# Tuning a minibinder against a calmodulin-like protein

The binder covers a surface spanning both halves of a calmodulin-like protein from *Teleopsis dalmanni*, where hydrophobic patches lie among acidic side chains. The binder has 76 residues and three helices. Helix 1 rests on the target's N-terminal half, helix 2 on its C-terminal half, and helix 3 reaches both. All structures and outcomes here are computed predictions, not measurements, and real binding may differ.

Target sequence, possibly one domain of the protein: MENDLTEEDLATLKEYYKIFRDSSTGNITLESLQTIMACMGPIKTDEEVASVFAQYDTTQRGSLTYDELVVCMKQELHQPPPRVSLEEEFKKLDKNKDGFITAADLRQVIINLGLNIPDDEIEGMIAEVAGTDGLVDTDKFTKLFTLN

Starting binder: MKTEEEKRYEKIADIPIKMVKLAKGPPEPDSVEKFQKLIDELLEVIRSIPPSEAATKKAAIRMLFKLILLFIMNNQ

Here is the predicted structure of the unmutated complex.
Amino acid sequence: MENDLTEEDLATLKEYYKIFRDSSTGNITLESLQTIMACMGPIKTDEEVASVFAQYDTTQRGSLTYDELVVCMKQELHQPPPRVSLEEEFKKLDKNKDGFITAADLRQVIINLGLNIPDDEIEGMIAEVAGTDGLVDTDKFTKLFTLN
Amino acid sequence: MKTEEEKRYEKIADIPIKMVKLAKGPPEPDSVEKFQKLIDELLEVIRSIPPSEAATKKAAIRMLFKLILLFIMNNQ
């Protein structure tokens, strides 16, 4: 198969494995897989993730080894959600319609929901995704919801 | 006995698990208040990550951002 995790995605997966592995077994629970998938993979329902978990928990021990997690993520690489749907969500965030989500755009949405996040933390989150130019375009936004 | 690093990883793991349940679950009147508490807790833990664990810190910030976006998308 030609669908392998990139070096960047594998490095991210290794960081999430280190965070979420059970310290006593070194394995990933279903709850942890649901979180890992939410943080780096396509949007799935809890039922869809549970189905994936059961498929790759080959010994039915109730957890995935690191090797099973890696295979699971490789095999569950799918087309991202339809670009039309992610494009709609991007447009909701891009208040000034300039093709970018800025810290100011994000701050406004956060405030409107009734959340309170310090400005420097909002800037830090944008910077982590945007890199050096401080701008989140549709491609960078889409990559938050895909594995490649 | 758990090291300081092990204690920190338990917190970094436990908080996002709770955030995902809120972000993917049906909106409720107290969902915003509950999610706000978890944001505050995760930010505090992220601030405690030492410079020697920069990769973990970056991953946790990315995770926080993704979880906030999921919450926004579900709670618009």

Each trial changes the incumbent, the best binder so far, and is compared with it. Changes carry forward only when they produce a new incumbent.

## Trial 1: I61V and I72V

On binder helix 3, I61 lies against target M125 and E128, and I72 against target V109 and L113. The variant ranks lower than the incumbent. Both valines keep those partners, but each is a carbon smaller and may fill the space less snugly.

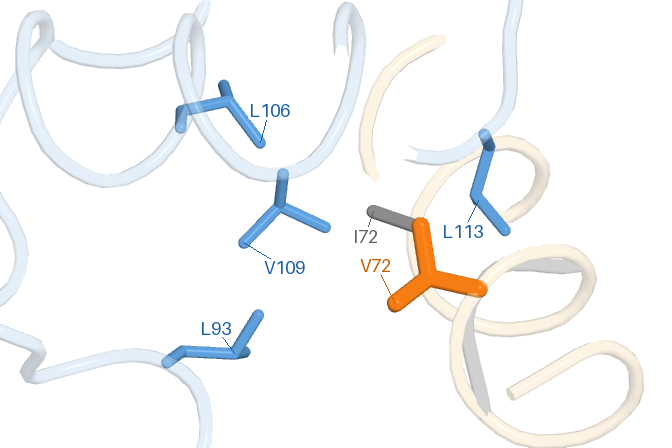
I72V near target V109 and L113, with the old side chain gray, the new one orange and target residues blue. Here and below, any dashes link polar atoms that lie close in one sampled model; the text follows the consensus of the predictions, so the two can differ.

## Trial 2: Q36L and E53T

Q36, on helix 2, hydrogen-bonds to the backbone of target N116, while binder loop residue E53 has no lasting contact. This pair scores below the incumbent. L36 rests on target L115, and T53 remains free of steady contacts. A leucine side chain cannot hydrogen-bond, so the lost link to the target's loop is a plausible cost.

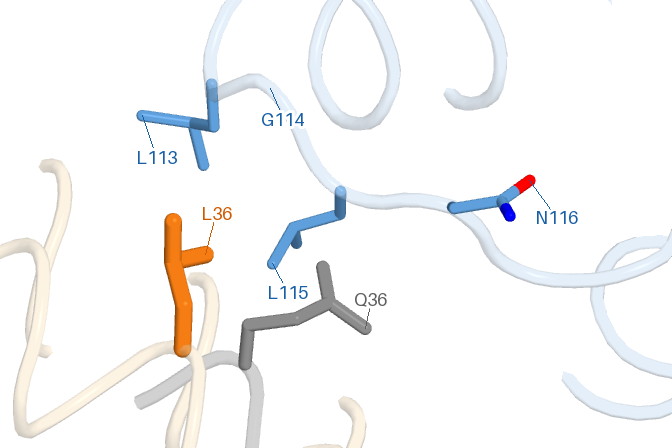
Q36L beside target L115 and N116.

## Trial 3: F35A and Q76R

F35 of helix 2 covers target L115, and the binder's terminal Q76 grazes target K92 and L113. The ranking hardly moves. A35 scarcely reaches its old partner, while R76 forms a salt bridge with target E89 but sits close to the positive target K92. Gains and losses may cancel.

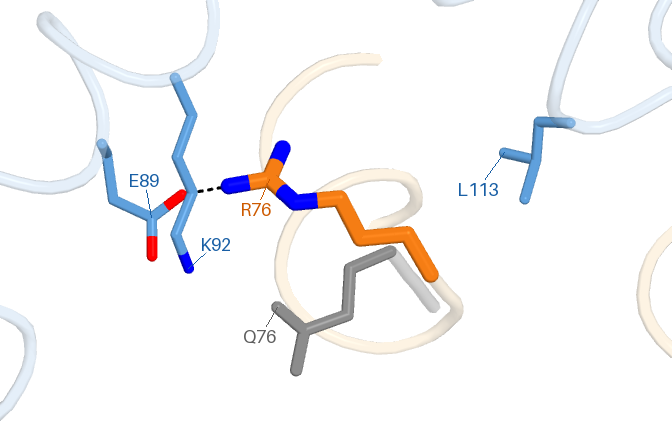
Q76R with target E89, K92 and L113.

## Trial 4: F65L and K66M

Midway along helix 3, F65 contacts target L106, M125, I126 and V129. Its neighbor K66 lies among target A38, C39, L144 and F145, hydrogen-bonding to the backbones of A38 and L144. The variant scores above the incumbent and replaces it.

L65 keeps target M125 and V129, M66 keeps target C39, L144 and F145, and binder I68 gains target I110. Methionine probably suits this greasy site because it offers a long, flexible chain without the cost of burying a charge. Leucine may also fit more easily, and the two effects cannot be separated.

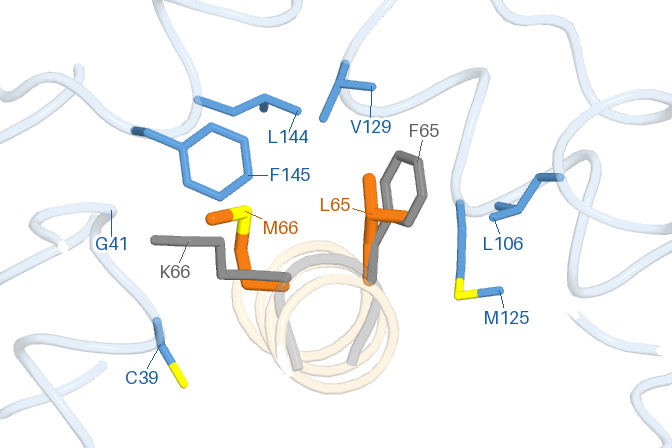
K66M and F65L among target C39, M125, V129, L144 and F145.

## Trial 5: L64K and L67N

These helix 3 leucines touch target M125 and C39, respectively. The result ranks far lower, and the binder adopts a different pose. K64 pairs with target D9, while N67 only brushes target M40 and L144. Polar groups likely disrupt the hydrophobic face that seats this helix, a loss that a new salt bridge does not repay.

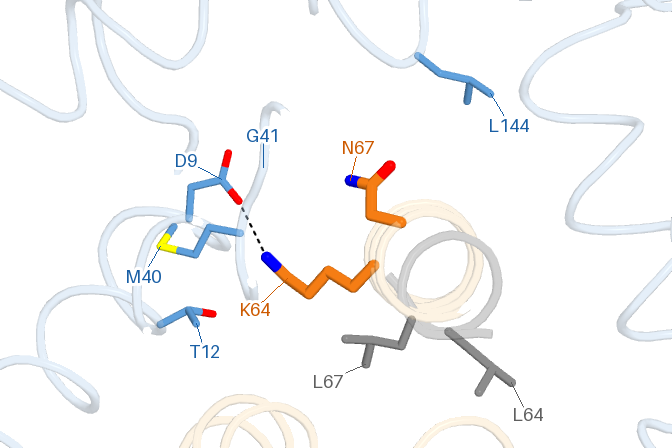
L64K and L67N near target D9, M40 and L144, with the old binder laid onto the new pose.

## Trial 6: Y9N and V20N

On helix 1, Y9 leans on target K18 and I19, and V20 on target T35. The design scores about level with the incumbent. N9 keeps target I19 and hydrogen-bonds to the backbone of target K18, while N20 still meets target T35. These partly polar surroundings seem to accept a small amide.

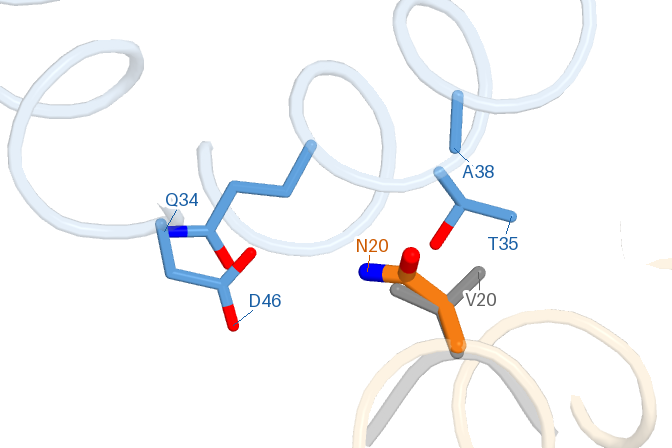
V20N near target Q34, T35 and A38.

## Trial 7: A59N and N75M

On helix 3, A59 sits against target E15 and Y16, with its backbone hydrogen-bonded to the latter, and N75 skims target L113. The rank is essentially unchanged. M75 settles onto target L113, but N59 makes only glancing contacts. Better packing at one end of the helix may offset looser packing at the other.

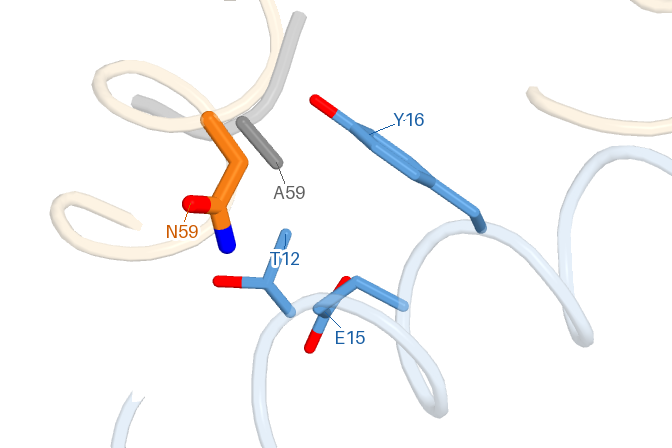
A59N beside target T12, E15 and Y16.

## Trial 8: L65I and N75Y

Binder L65 nestles against target M125 and V129, while N75 has only its faint contact with target L113. The variant scores far below the incumbent. Both new residues keep the same partners, so their contacts do not explain the drop. Elsewhere, binder K58 loses its salt bridge to target E128, and binder I68 leaves target I110. Isoleucine's branching near the backbone, or tyrosine's bulk, may unsettle helix 3.

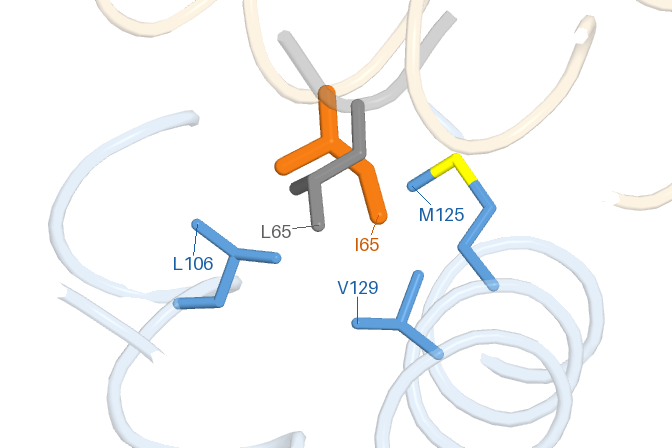
L65I among target L106, M125 and V129.

## Trial 9: P16K and I61R

P16 of helix 1 touches target F20, and I61 of helix 3 touches target M125 and E128. The design ranks about the same, although its pose shifts. K16 hydrogen-bonds to the backbones of target A38 and G41, and R61 forms a salt bridge with target E128. These polar links may compensate for packing lost around target I19.

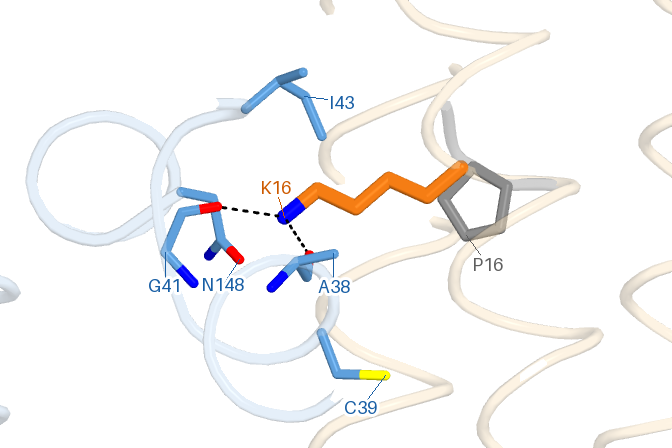
P16K near target A38, G41 and I43, with the old binder laid onto the new pose.

## Trial 10: V20I and K58S

Binder V20 meets target T35, and K58 on helix 3 forms a salt bridge with target E128. Neither variant nor incumbent comes out clearly ahead. I20 additionally reaches target A38, and S58 hydrogen-bonds to target E128. The salt bridge appears replaceable, at least in this pairing.

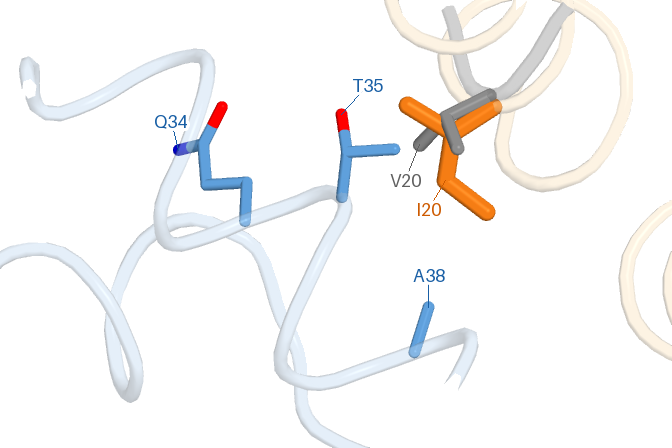
V20I beside target Q34, T35 and A38.

## Trial 11: A13P and Q36Y

A13 of helix 1 tucks against target I19 and F20, while Q36 holds the backbone of target N116. Together the changes rank far lower. The pose shifts, P13 retains only target F20, and Y36 bonds instead to the backbone of target L113. Proline lacks a backbone NH and may distort the helix at this point, while tyrosine may force a poorer fit against the target's loop.

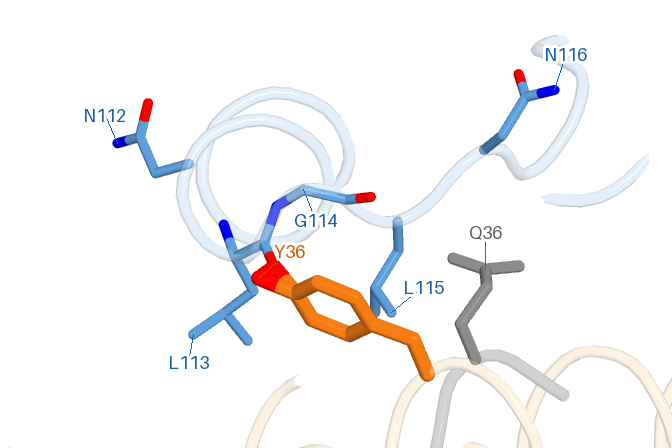
Q36Y along target L113, G114, L115 and N116.

## Trial 12: M63R and M66F

On helix 3, M63 fits among target Y16, F20 and C39, and M66 among target C39, L144 and F145. The design scores below the incumbent. In a shifted pose, R63 trades its aromatic partners for hydrogen bonds to target N148 and the backbones of target A38, C39 and G41. F66 contacts target L144, F145 and N148. Flexible, uncharged methionines probably suit this region better than a charge and a rigid ring.

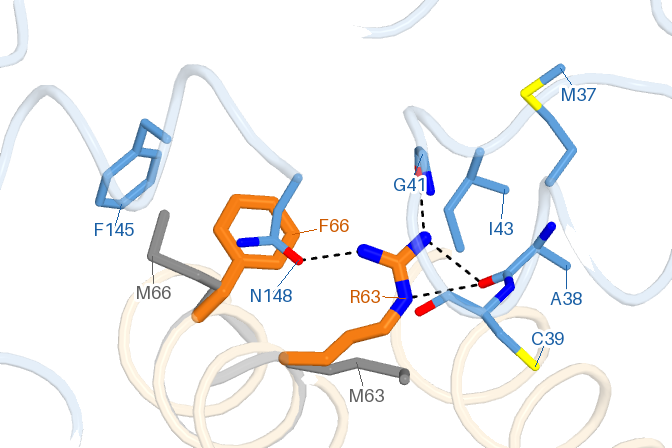
M63R and M66F near target A38, C39, F145 and N148, with the old binder laid onto the new pose.

## Trial 13: P16L and V20N

Binder P16 rests on target F20, and V20, a helical turn away, on target T35. This design ranks higher and becomes the incumbent.

L16 and N20 keep those partners. Elsewhere, binder L70 gains target A38, and binder K24 moves its hydrogen bond from the backbone of target K44 to that of Q34. Leucine may allow a more regular helix while still covering the aromatic ring. V20N brings no gain alongside Y9N in trial 6, which points toward P16L, but that change is never tested alone.

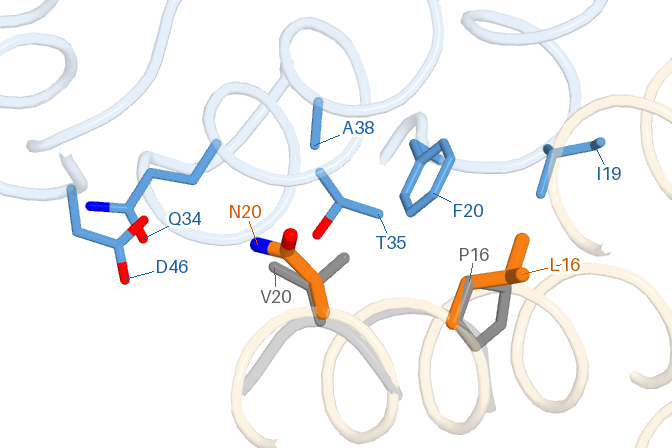
V20N and P16L near target I19, F20, Q34 and T35.

## Trial 14: K24M and F71H

K24 of helix 1 bonds to the backbone of target Q34 and pairs with target D46, while F71 of helix 3 lies on target L115. The score stays about where it is. M24 merely grazes target K44, as H71 does target L113 and L115. The lost interactions apparently contribute little.

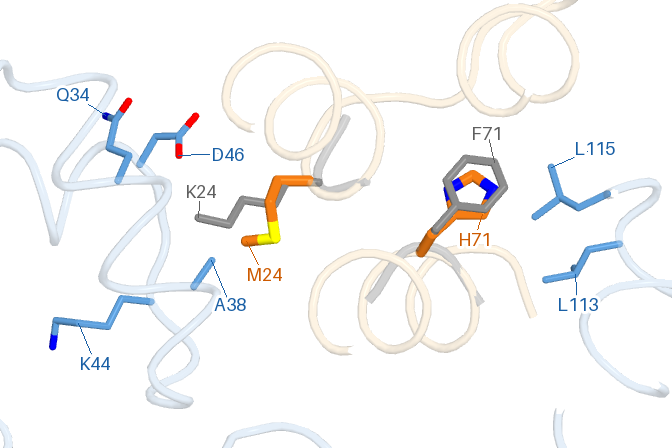
K24M and F71H with target Q34, K44, D46 and L115.

## Trial 15: K21H and V32F

K21 of helix 1 forms a salt bridge with target E31, and V32 of helix 2 fits against target G114 and L115. The variant falls far below the incumbent. H21 hydrogen-bonds to target E31 without the charge pairing, and F32 hardly engages the target's loop. The ring may be too bulky for this spot, and losing the salt bridge could add to the penalty.

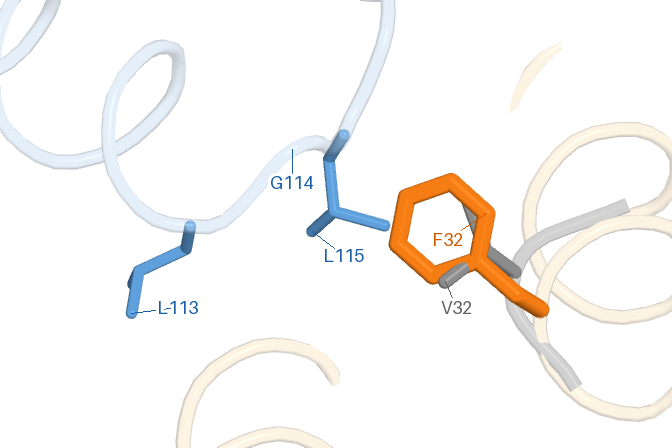
V32F beside target L113, G114 and L115.

## Trial 16: E5D and A55Y

E5 of helix 1 brushes target K18, and A55 of helix 3 contacts target E15. The result ranks roughly even with the incumbent. D5 has no steady partner, and Y55 only skims target E15. Both positions seem peripheral enough to tolerate change.

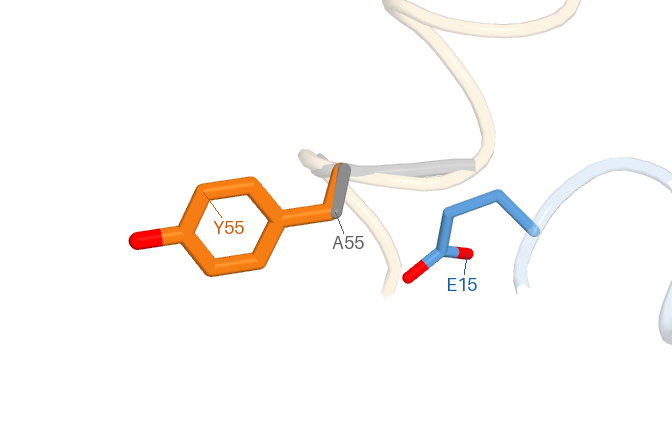
A55Y next to target E15.

## Trial 17: L65F and M66K

These changes restore the starting residues where L65 touches target M125 and V129, and M66 touches target C39, L144 and F145. The reversal ranks lower. F65 regains target L106 and I126, and K66 hydrogen-bonds to the target backbone, but binder I68, I72 and M73 lose target I110, L93 and F141, respectively. This agrees with trial 4 and suggests that extra local contacts can cost packing farther along the helix.

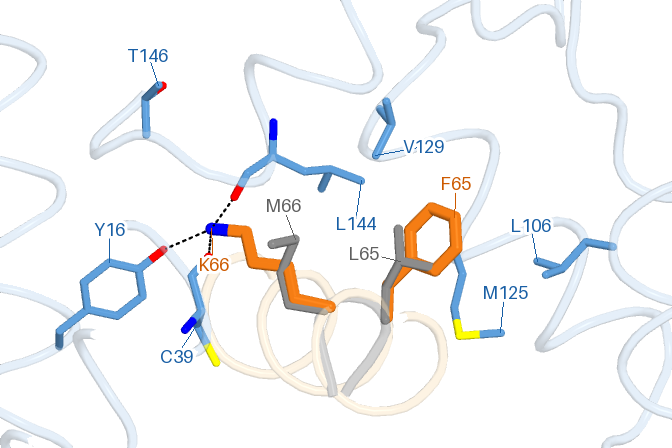
M66K and L65F among target C39, L106, M125, V129 and L144.

## Trial 18: L16S and Q36T

Binder L16 covers target F20, while Q36 touches target L115 and hydrogen-bonds to the backbone of target N116. The pair scores below the incumbent. S16 still meets target F20, and T36 keeps only target L115. Serine offers little nonpolar surface, and threonine is probably too short to make glutamine's hydrogen bond.

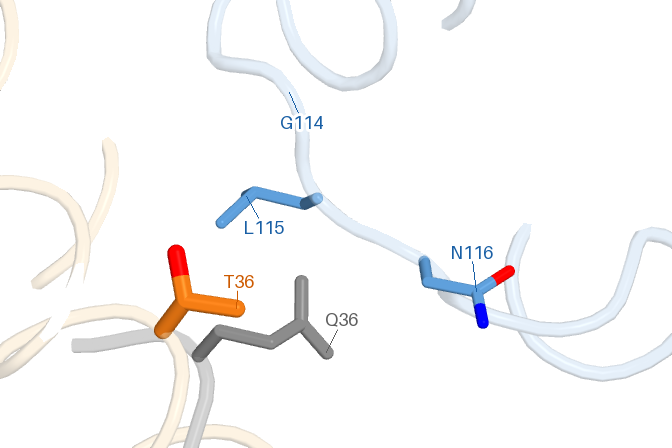
Q36T near target G114, L115 and N116.

## The best design

The overall best is the incumbent from trial 13, carrying P16L, V20N, F65L and K66M. It ranks far higher than the start, and its interface is predicted with confidence.

Final binder: MKTEEEKRYEKIADILIKMNKLAKGPPEPDSVEKFQKLIDELLEVIRSIPPSEAATKKAAIRMLLMLILLFIMNNQ

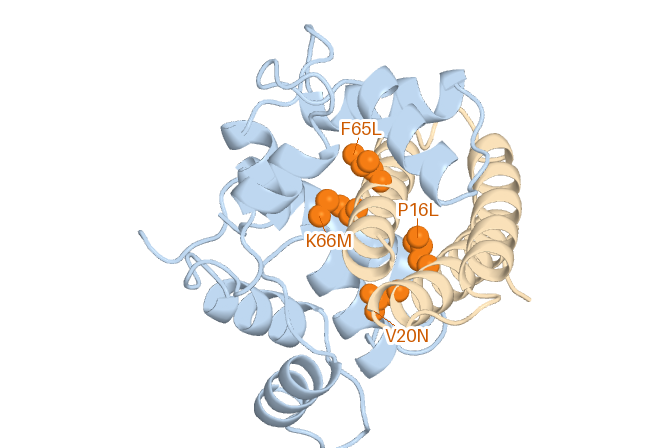
The final complex, with the target pale blue, the binder pale orange and side chains that differ from the start as orange spheres.

## What this target wants from a binder

The predictions favor a hydrophobic center on helix 3. Flexible M63 and M66 cover target Y16, F20, C39, L144 and F145, and leucines at binder positions 64, 65 and 67 meet target M125, V129 and C39. Binder I68 and I72 extend this face to target V109, I110 and L113.

On helix 1, they favor small A13 and nonpolar L16 against target F20, with positive K21 opposite target E31. On helix 2, they favor compact V32 and a glutamine at 36 that reaches the backbone of target N116. Every variant replacing Q36 loses that bond and ranks lower. Binder positions 5, 9, 20, 24, 55, 58 and 71 appear more forgiving.

The predictions disfavor charged or polar residues in the hydrophobic center, and designs carrying proline at binder position 13, aromatic rings at 32 or 36, or isoleucine at 65 with tyrosine at 75. Because all changes come in pairs, each single-position preference is an inference. Overall, the favored side chains match the shape and polarity of their site, even when alternatives offer more hydrogen bonds.